# Tuning a nanobody against a Chloroflexota ferritin family protein

The target was a ferritin family protein from Chloroflexota, and the sequence used may be just one domain of it.

Target sequence: MVSENEKTLEGLRVAVQMEIDGKDFYLKASHESSNEMGRKLLESLSAEEDLHRQKFEQIYQTLRQKKSWPNIKLESTGEQHLKTLFAQQVEKLGTGITALTTELEAVDTAMDMENKSYDFYKARSRTATFAAEKDFYEAVAAEETVHHQLLRDYYDYLKDPVQWFAQKEHPSLDGG

Starting nanobody (VHH): EVQLVESGGGLVQAGGSLRLSCVASGITDEDDEMAWYRQPPGNERDWVATILSDRAIYADSVKGRFTVSRDNAKNTLYLQMNSLEPEDTATYYCWDFDRDIWGQGTLVTVSS

Backbone model:
């Protein structure tokens, strides 16, 4: 019979590896991107995944020693940073961006990856042993949603930049 | 209702290889989280490797030498152990995370 603490540690082992896989995926995709925007955005997403990994590893080591979830918070400026970077690159490139089919496929794969990570973190939040554990998994899941939204916006921009700008200049009445 | 049975343990010289099997009897899901643990003589049970779907994770002490894999058609979890060292001597257990059940273990002895 495995203790509740061991189940929590197992979740953290998986979380750490998911973040490593995500970091490595984004870094590779950034190096293979055909444009400066993709390189910068994907590299920043890689760095965000590495920040998540660092926090999960810190929590893992602390939980092993002290048998309780530490009060470690996700200090995220990632959404603001990513939105600022996206806006700067769109301003620089306008409608002149072109993308390889392979980059569109990589971004699509990344969106699927973010959805799977979101589902994992939401599941761990629901079965969390500690209140701080639940809050942390919810916070990471929320950041995965931000990543997915950015990737969707990037995908749409790459696929049809003219239409992307048209949508931005004619905001809908539903607040979109 | 689900039972796990490990096999494949035995005596092996350092540098050798063994493949352990963990057969599940009963209804299992191919996405179940499964793990290998080991208990060296006179010591606590230690985590070795985990598999979830197609993601495999290893303890630092076995990374690069051990490989966990799954054959869903046979309801079998494998641990391929290469470049065995005397420190790998232990009883090896498989664990089903979702059901919180363990096998009875299989003894691996690595001689110098």
């Amino acid at each position: 019979m495995v203790s509740e603490n061991e189940k929590t540690l197992e979740g953290l082992r998986v979380a750490v590896q998911m973040e490593i896989d995500g970091k490595d995926f984004y870094l590779k995709a950034s190096h293979e991107s055909s444009n400066e925007m993709g390189r910068k955005l994907l590299e920043s997403l890689s760095a965000e995944e590495d920040l998540h990994r660092q926090k999960f590893e810190q929590i893992y080591q602390t939980l092993r020693q002290k048998k309780s979830w530490p009060n470690i918070k996700l200090e995220s400026t990632g959404e603001q940073h990513l939105k600022t970077l996206f806006a700067q690159q769109v301003e620089k490139l306008g409608t002149g961006i072109t993308a390889l089919t392979t980059e569109l496929e990589a971004v699509d794969t990344a969106m699927d990856m973010e959805n799977k990570s979101y589902d994992f973190y939401k599941a761990r939040s629901r079965t969390a042993t500690f209140a701080a554990e639940k809050d942390f998994y919810e916070a990471v899941a929320a950041e995965e949603t931000v990543h997915h939204q950015l990737l969707r916006d990037y995908y749409d921009y790459l696929k049809d930049p003219v239409q992307w700008f048209a949508q931005k200049e004619h905001p809908s009445l539903d607040g979109g | 209702e689900v039972q796990l049975v490990e096999s494949g343990g035995g005596l092996v010289q350092a540098g050798g290889s063994l493949r352990l099997s963990c057969v599940a009897s009963g209804i299992t899901d191919e996405d179940d989280e499964m793990a290998w643990y080991r208990q060296p003589p006179g010591n606590e049970r230690d985590w070795v490797a985990t598999i979830l779907s197609d993601r495999a994770i290893y303890a630092d002490s076995v990374k690069g030498r051990f490989t966990v894999s799954r054959d869903n058609a046979k309801n079998t979890l494998y641990l391929q152990m290469n470049s065995l060292e005397p420190e790998d001597t232990a009883t090896y257990y498989c664990w089903d995370f979702d059901r919180d059940i363990w096998g009875q273990g299989t003894l691996v002895t690595v001689s110098s």

The site was a mostly helical surface where the target's charged Glu6, Lys7, Glu10, Arg13, Asp21 and Arg124 lay alongside Val14, Gln17 and Met18. Residues are numbered sequentially along each chain, without an antibody numbering scheme. All structures and outcomes here came from a structural model, so they are plausible predictions that no experiment has checked.

Every mutation was made in the nanobody, and each step was compared with the current lead, initially the starting design.

## Step 1: Tyrosine in place of Glu33, lysine in place of Trp95, glutamate in place of Phe97

Glu33 in CDR1 formed a salt bridge with target Arg124 but also pressed against the like-charged Glu10. In CDR3, Trp95 rested on the target's Val2, Lys7 and Glu10, and Phe97 on its Lys7, Glu10 and Arg124.

The modelled interaction got much weaker, and no reliable pose emerged. Exchanging two aromatic rings for charges may have removed too much packing, but no single mutation could be blamed.

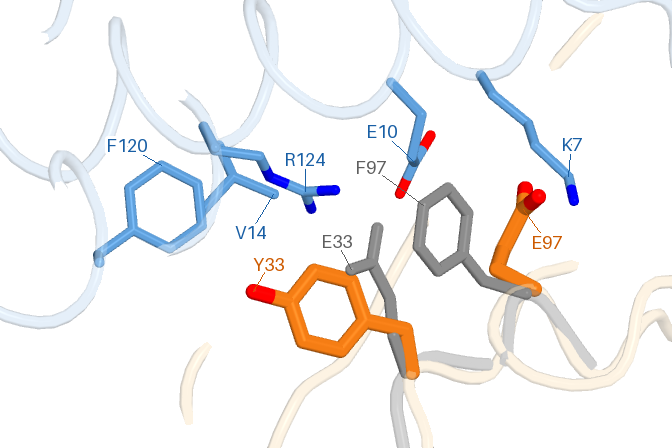
Tyrosine in place of Glu33 and glutamate in place of Phe97, laid onto the earlier pose near target Lys7, Glu10 and Arg124, with old side chains gray, new ones orange and target residues blue. Only one of the repeated predictions is pictured each time, with dashes for its possible hydrogen bonds; the text follows the consensus of the predictions, so the two can differ.

## Step 2: Leucine in place of Glu33

This changed only the acid lying between target Glu10 and Arg124. The modelled interaction stayed about the same, and the starting design remained the lead.

Leu33 packed against the target's Glu10 and Val14, while nanobody Tyr37 gained a hydrogen bond to Glu10. Better packing and less repulsion may have roughly offset the lost salt bridge.

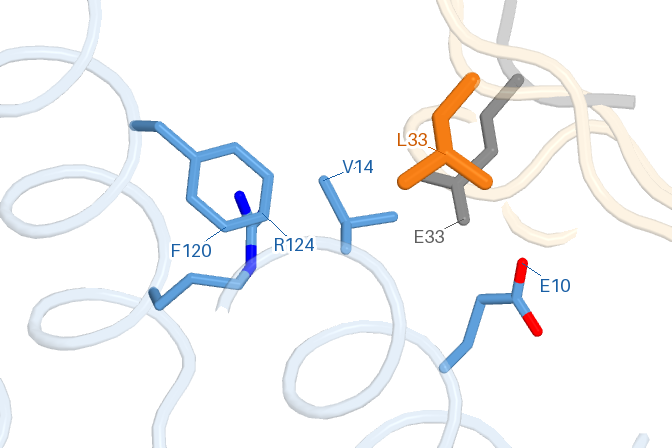
Leucine in place of Glu33, with target Glu10, Val14, Phe120 and Arg124.

## Step 3: Phenylalanine in place of Leu52

Leu52 in CDR2 only grazed the target's Val14 and Phe120. With phenylalanine, the modelled interaction got stronger, and this design became the current lead.

The ring settled on target Val14 and Gln17, although nanobody Arg55 lost contact with target Met18. A broad, flat side chain probably covered surface that leucine could hardly reach.

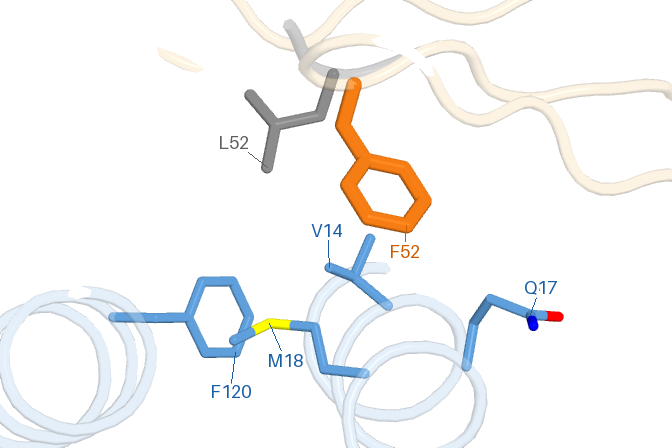
Phenylalanine in place of Leu52, with target Val14, Gln17, Met18 and Phe120.

## Step 4: Aspartate in place of Phe97

The Phe97 ring lay across the target's Lys7, Glu10 and Arg124. Swapping it made the modelled interaction much weaker, with no dependable pose to inspect.

An acid might have paired with the two basic residues. However, it gave up the ring's packing and probably added negative charge where nanobody Glu33 already crowded target Glu10.

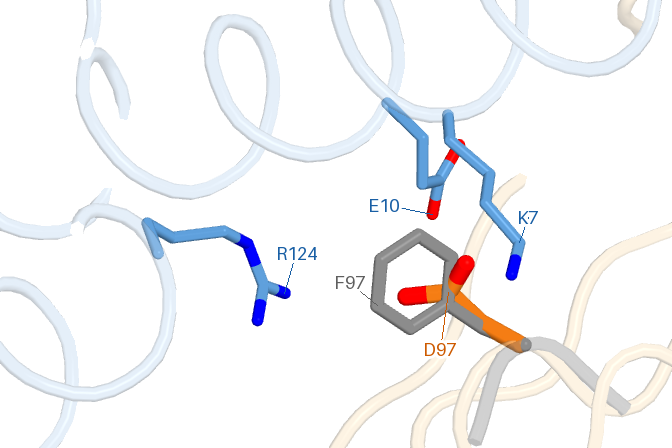
Aspartate in place of Phe97, laid onto the earlier pose beside target Lys7, Glu10 and Arg124.

## Step 5: Tyrosine in place of Trp95

In the current lead, Trp95 leaned on target Lys7 and Glu10. The modelled interaction weakened with tyrosine there.

Tyr95 merely brushed the target's Val2 and Lys7, and the pose shifted, with nanobody Tyr37 moving its hydrogen bond from target Glu6 to Glu10. The smaller ring apparently could not fill the space that the indole had occupied.

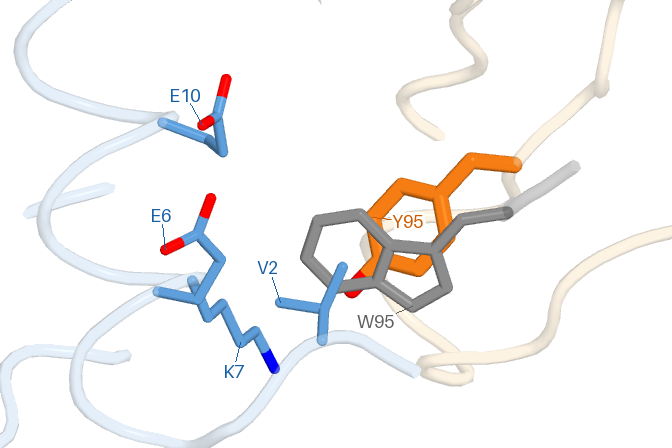
Tyrosine in place of Trp95, with target Val2, Glu6, Lys7 and Glu10.

## Step 6: Tyrosine in place of Arg55

Arg55 in CDR2 packed against target Gln17 and Asp21, hydrogen-bonding to the first and forming a salt bridge with the second. The result was a far weaker modelled interaction.

Tyr55 touched only target Met18. New contacts from nanobody Phe52 to target Phe120, and from nanobody Asp54 to target Lys116, seemingly could not make up for the arginine's polar bonds.

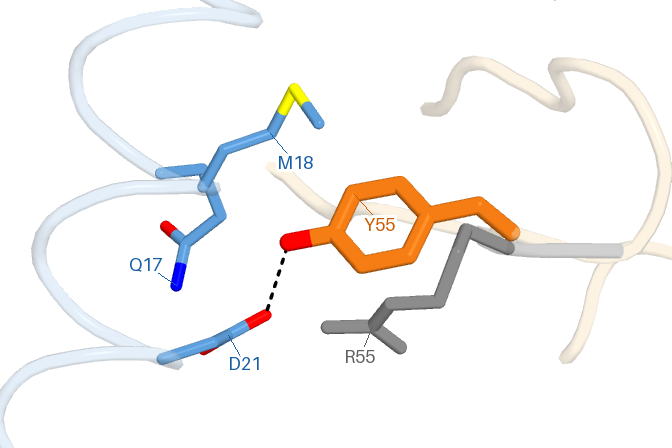
Tyrosine in place of Arg55 near target Gln17, Met18 and Asp21, with the old binder laid onto the new pose.

## Step 7: Asparagine in place of Arg55, leucine in place of Ile57, isoleucine in place of Phe97

Arg55 held target Gln17 and Asp21, its CDR2 neighbour Ile57 lay on Arg13 and Gln17, and Phe97 covered Lys7, Glu10 and Arg124. Together, the mutations weakened the modelled interaction.

Asn55 hydrogen-bonded to target Lys116, Leu57 moved onto Val14, Gln17 and Met18, and Ile97 kept only Glu10. Nanobody Tyr37 also left target Glu6. Losing the Asp21 salt bridge and some CDR3 packing could explain the result, though the effects were inseparable.

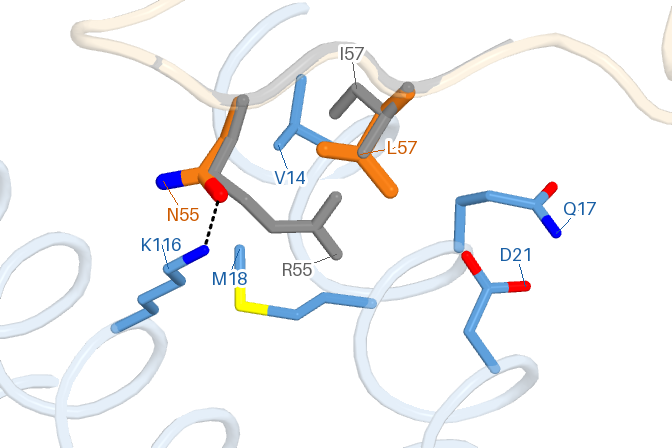
Leucine in place of Ile57 and asparagine in place of Arg55 near target Gln17, Asp21 and Lys116, with the old binder laid onto the new pose.

## Step 8: Tyrosine in place of Asp100

Asp100 in CDR3 sat against target Lys7 and formed a salt bridge with it. The modelled interaction became much weaker, and the nanobody could not be placed with confidence. A bulky neutral ring could not have kept that charge pair, which was the likely cost.

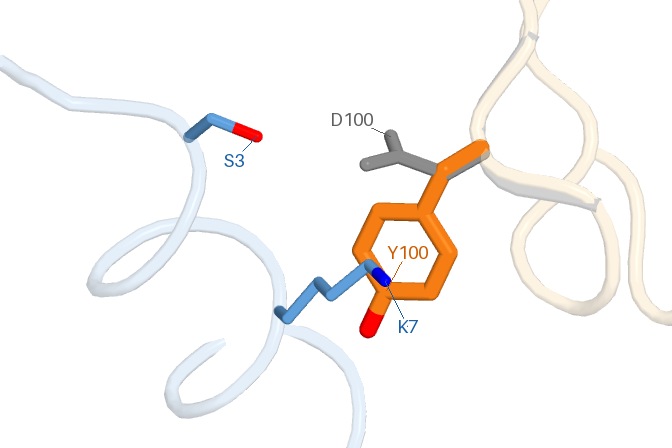
Tyrosine in place of Asp100, laid onto the earlier pose beside target Ser3 and Lys7.

## Step 9: Phenylalanine in place of Arg55, aspartate in place of Phe97, glutamate in place of Asp100

The original residues spanned the site: Arg55 at target Gln17 and Asp21, Phe97 at Lys7, Glu10 and Arg124, and Asp100 at Lys7. Changing all three sharply weakened the modelled interaction and left the pose uncertain.

Aspartate at 97 had already been costly alone, and phenylalanine at 55 could not form a salt bridge. The result therefore said little about glutamate at 100.

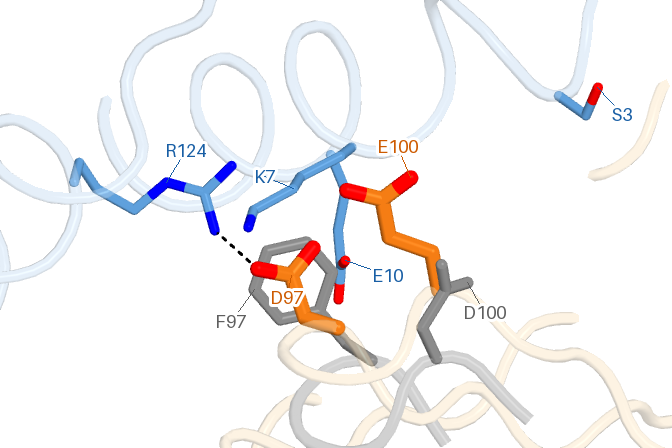
Aspartate in place of Phe97 and glutamate in place of Asp100, with target Lys7, Glu10 and Arg124.

## Step 10: Histidine in place of Asp100

This mutation again replaced the acid paired with target Lys7. A much weaker modelled interaction followed, without a trustworthy pose. Histidine is polar but mostly uncharged, so polarity alone was apparently no substitute for a carboxylate.

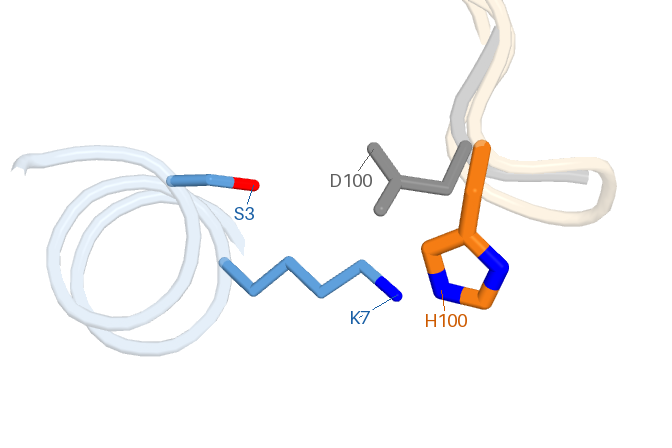
Histidine in place of Asp100, laid onto the earlier pose beside target Ser3 and Lys7.

## Step 11: Arginine in place of Trp95

Trp95 supplied packing against target Lys7 and Glu10. With arginine, the modelled interaction got weaker.

Arg95 made only glancing contact with the target's Val2 and Lys7 and formed no salt bridge with the nearby glutamates. Nanobody Phe97 also lost touch with target Arg124. As with tyrosine, the missing feature was probably tryptophan's wide surface.

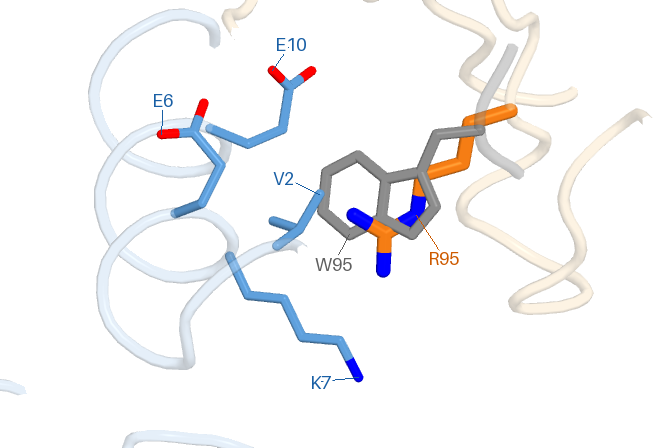
Arginine in place of Trp95, with target Val2, Glu6, Lys7 and Glu10.

## Step 12: Methionine in place of Phe52

Phe52 covered target Val14 and Gln17. Methionine left the modelled interaction weaker.

Met52 reached only Val14, although nanobody Arg55 regained target Met18. Taken with the original leucine, this suggested that ring shape mattered here beyond simple hydrophobicity.

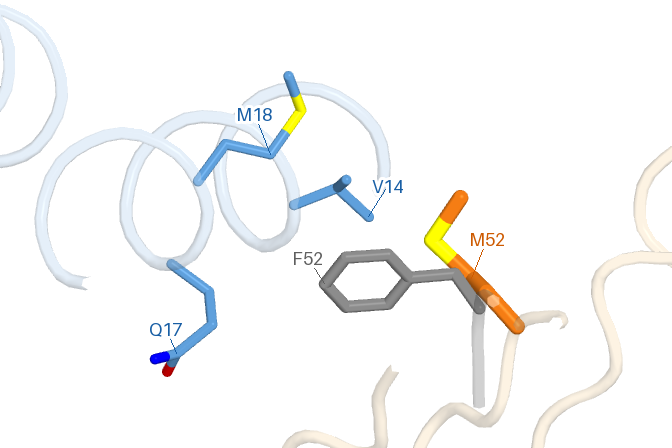
Methionine in place of Phe52, with target Val14, Gln17 and Met18.

## Step 13: Aspartate in place of Arg55

This reversed the charge of the residue bonded to target Gln17 and Asp21. The modelled interaction weakened.

Asp55 still touched Gln17 but now faced Asp21 with a like charge, probably turning attraction into repulsion. The contacts did not explain why this cost less than tyrosine had.

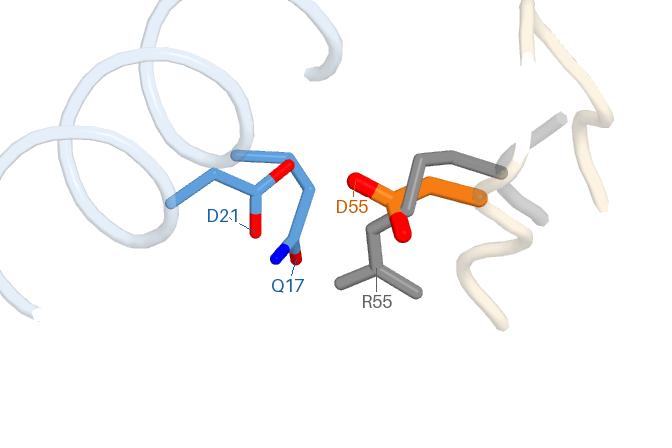
Aspartate in place of Arg55, with target Gln17 and Asp21.

## Step 14: Glutamate in place of Asp100

The acid paired with target Lys7 was lengthened by one methylene group. The modelled interaction got weaker, though less so than with tyrosine or histidine.

Glu100 kept both the packing and the salt bridge with Lys7, so the contacts offered no explanation for the loss. Retaining the charge may have limited it.

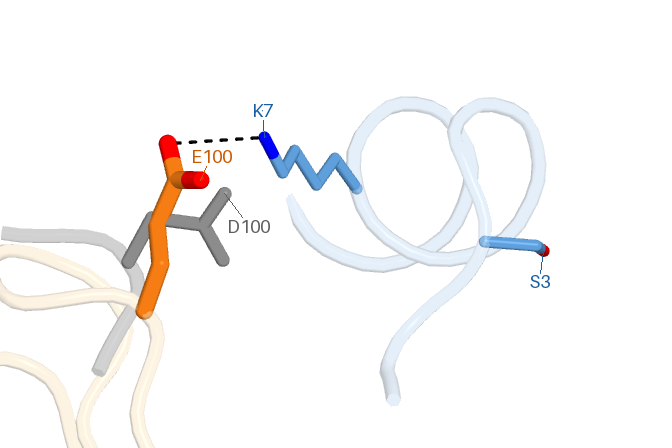
Glutamate in place of Asp100, with target Ser3 and Lys7.

## Step 15: Tyrosine in place of Ala35, glutamate in place of Phe97, glutamine in place of Asp100

Ala35 in CDR1 scarcely reached target Glu10, while Phe97 lay on Lys7, Glu10 and Arg124, and Asp100 paired with Lys7. The modelled interaction was far weaker, and no credible pose was found.

Crowding at 35, lost packing at 97 and lost charge at 100 were all possible causes, and none was isolated.

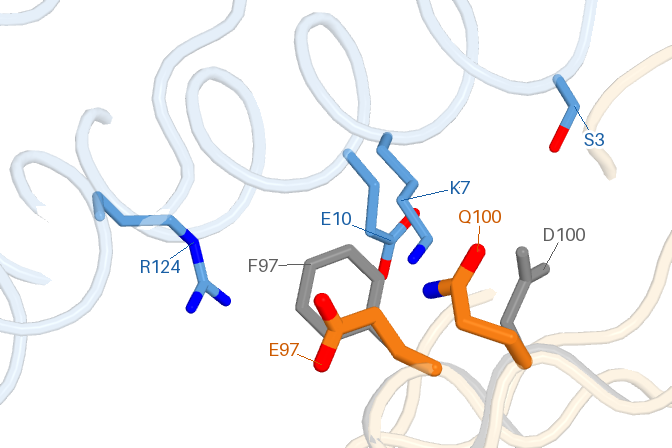
Glutamate in place of Phe97 and glutamine in place of Asp100, laid onto the earlier pose near target Lys7, Glu10 and Arg124.

## Step 16: Leucine in place of Glu33

The mutation from step 2 returned, now alongside Phe52. Glu33 still bridged to target Arg124 while sitting close to Glu10. This time the modelled interaction got stronger, making the Leu33/Phe52 design the current lead.

As before, Leu33 packed on target Glu10 and Val14, and nanobody Tyr37 gained a hydrogen bond to Glu10. Leu33 and Phe52 both touched Val14, so they may have formed a shared nonpolar patch that tipped an otherwise even trade.

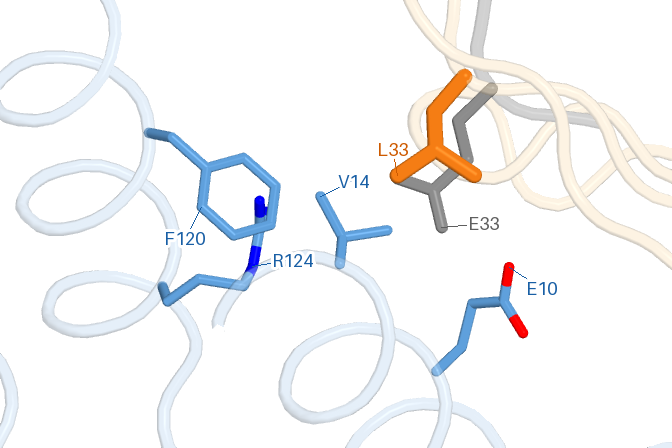
Leucine in place of Glu33, with target Glu10, Val14, Phe120 and Arg124.

## Step 17: Aspartate in place of Phe97

Phe97 still rested on target Lys7, Glu10 and Arg124, now with Leu33 nearby. The modelled interaction was essentially unchanged, so the lead kept its phenylalanine.

Asp97 formed salt bridges with both Lys7 and Arg124, plus packing and a backbone hydrogen bond with Lys7. Nanobody Phe52 traded target Gln17 for Phe120. Only position 33 distinguished this design from that of step 4, so removing Glu33 had probably eased the crowding of acids and freed Arg124 for a new partner.

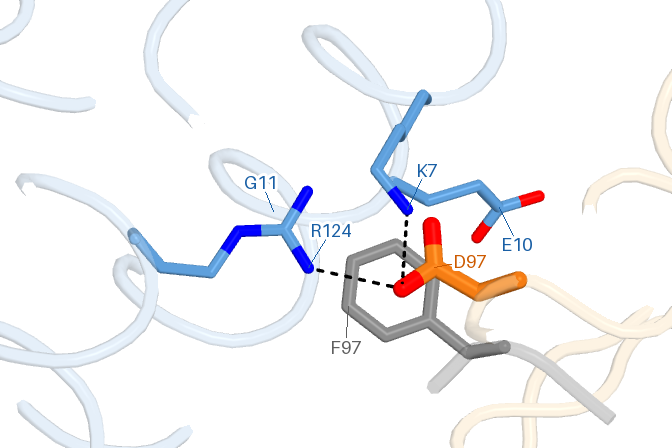
Aspartate in place of Phe97, with target Lys7, Glu10, Gly11 and Arg124.

## Step 18: Tyrosine in place of Phe52, aspartate in place of Phe97, glutamate in place of Asp100

In the current lead, Phe52 lay on target Val14 and Gln17, Phe97 covered Lys7, Glu10 and Arg124, and Asp100 now only skimmed Lys7. The three mutations strengthened the modelled interaction and were all kept.

Tyr52 packed against target Val14 and Phe120, Asp97 made the same bonds as in step 17, and Glu100 packed on Lys7 without a salt bridge. Nanobody Ile57 gained target Val14, and Trp95 gained Glu6. Aspartate at 97 had been neutral alone, so the gain presumably involved one or both of the other mutations, but neither was tested separately on this lead.

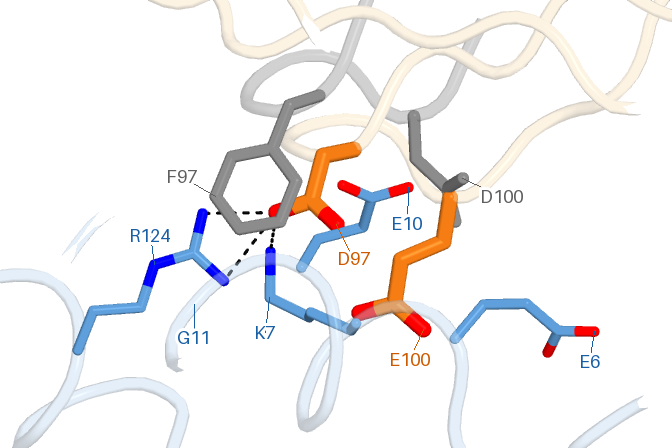
Aspartate in place of Phe97 and glutamate in place of Asp100, with target Glu6, Lys7, Glu10 and Arg124.

## The best design and what the target favored

The design from step 18 was the best overall, carrying Leu33, Tyr52, Asp97 and Glu100. Its modelled interaction was far stronger than that of the starting nanobody, and its interface was predicted with confidence.

Final sequence: EVQLVESGGGLVQAGGSLRLSCVASGITDEDDLMAWYRQPPGNERDWVATIYSDRAIYADSVKGRFTVSRDNAKNTLYLQMNSLEPEDTATYYCWDDDREIWGQGTLVTVSS

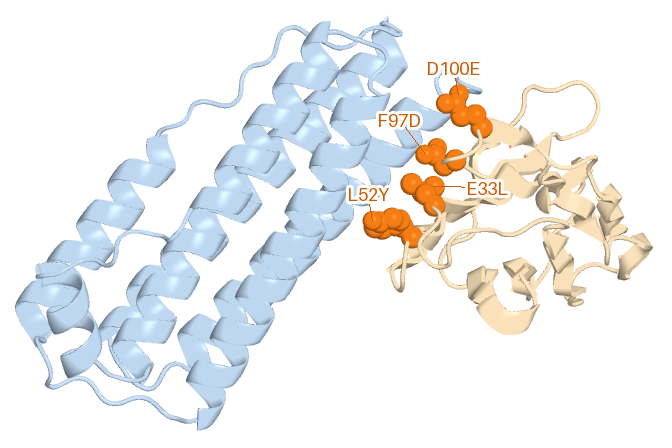
The whole final complex, with the target pale blue, the nanobody pale orange and side chains that differ from the start as orange spheres.

The predictions favored nonpolar cover over target Val14, supplied by an aromatic ring at nanobody position 52 together with leucine at 33, with Ile57 alongside. They also favored arginine at 55 opposite target Asp21 and tryptophan at 95 near the target's N-terminal end, since no design replacing either did as well. The nanobody's Tyr37 and Thr50 hydrogen-bonded to target Glu10, and Trp47 packed on Arg13, though these three were never varied.

Target Lys7 and Arg124 suited either phenylalanine or aspartate at 97, but aspartate only once Glu33 was gone. Position 100 did best with an acid, and glutamate succeeded there only as part of the final combination. The predictions argued against an acid at 97 alongside Glu33, a leucine or methionine at 52, neutral side chains at 100, and giving up Arg55 or Trp95.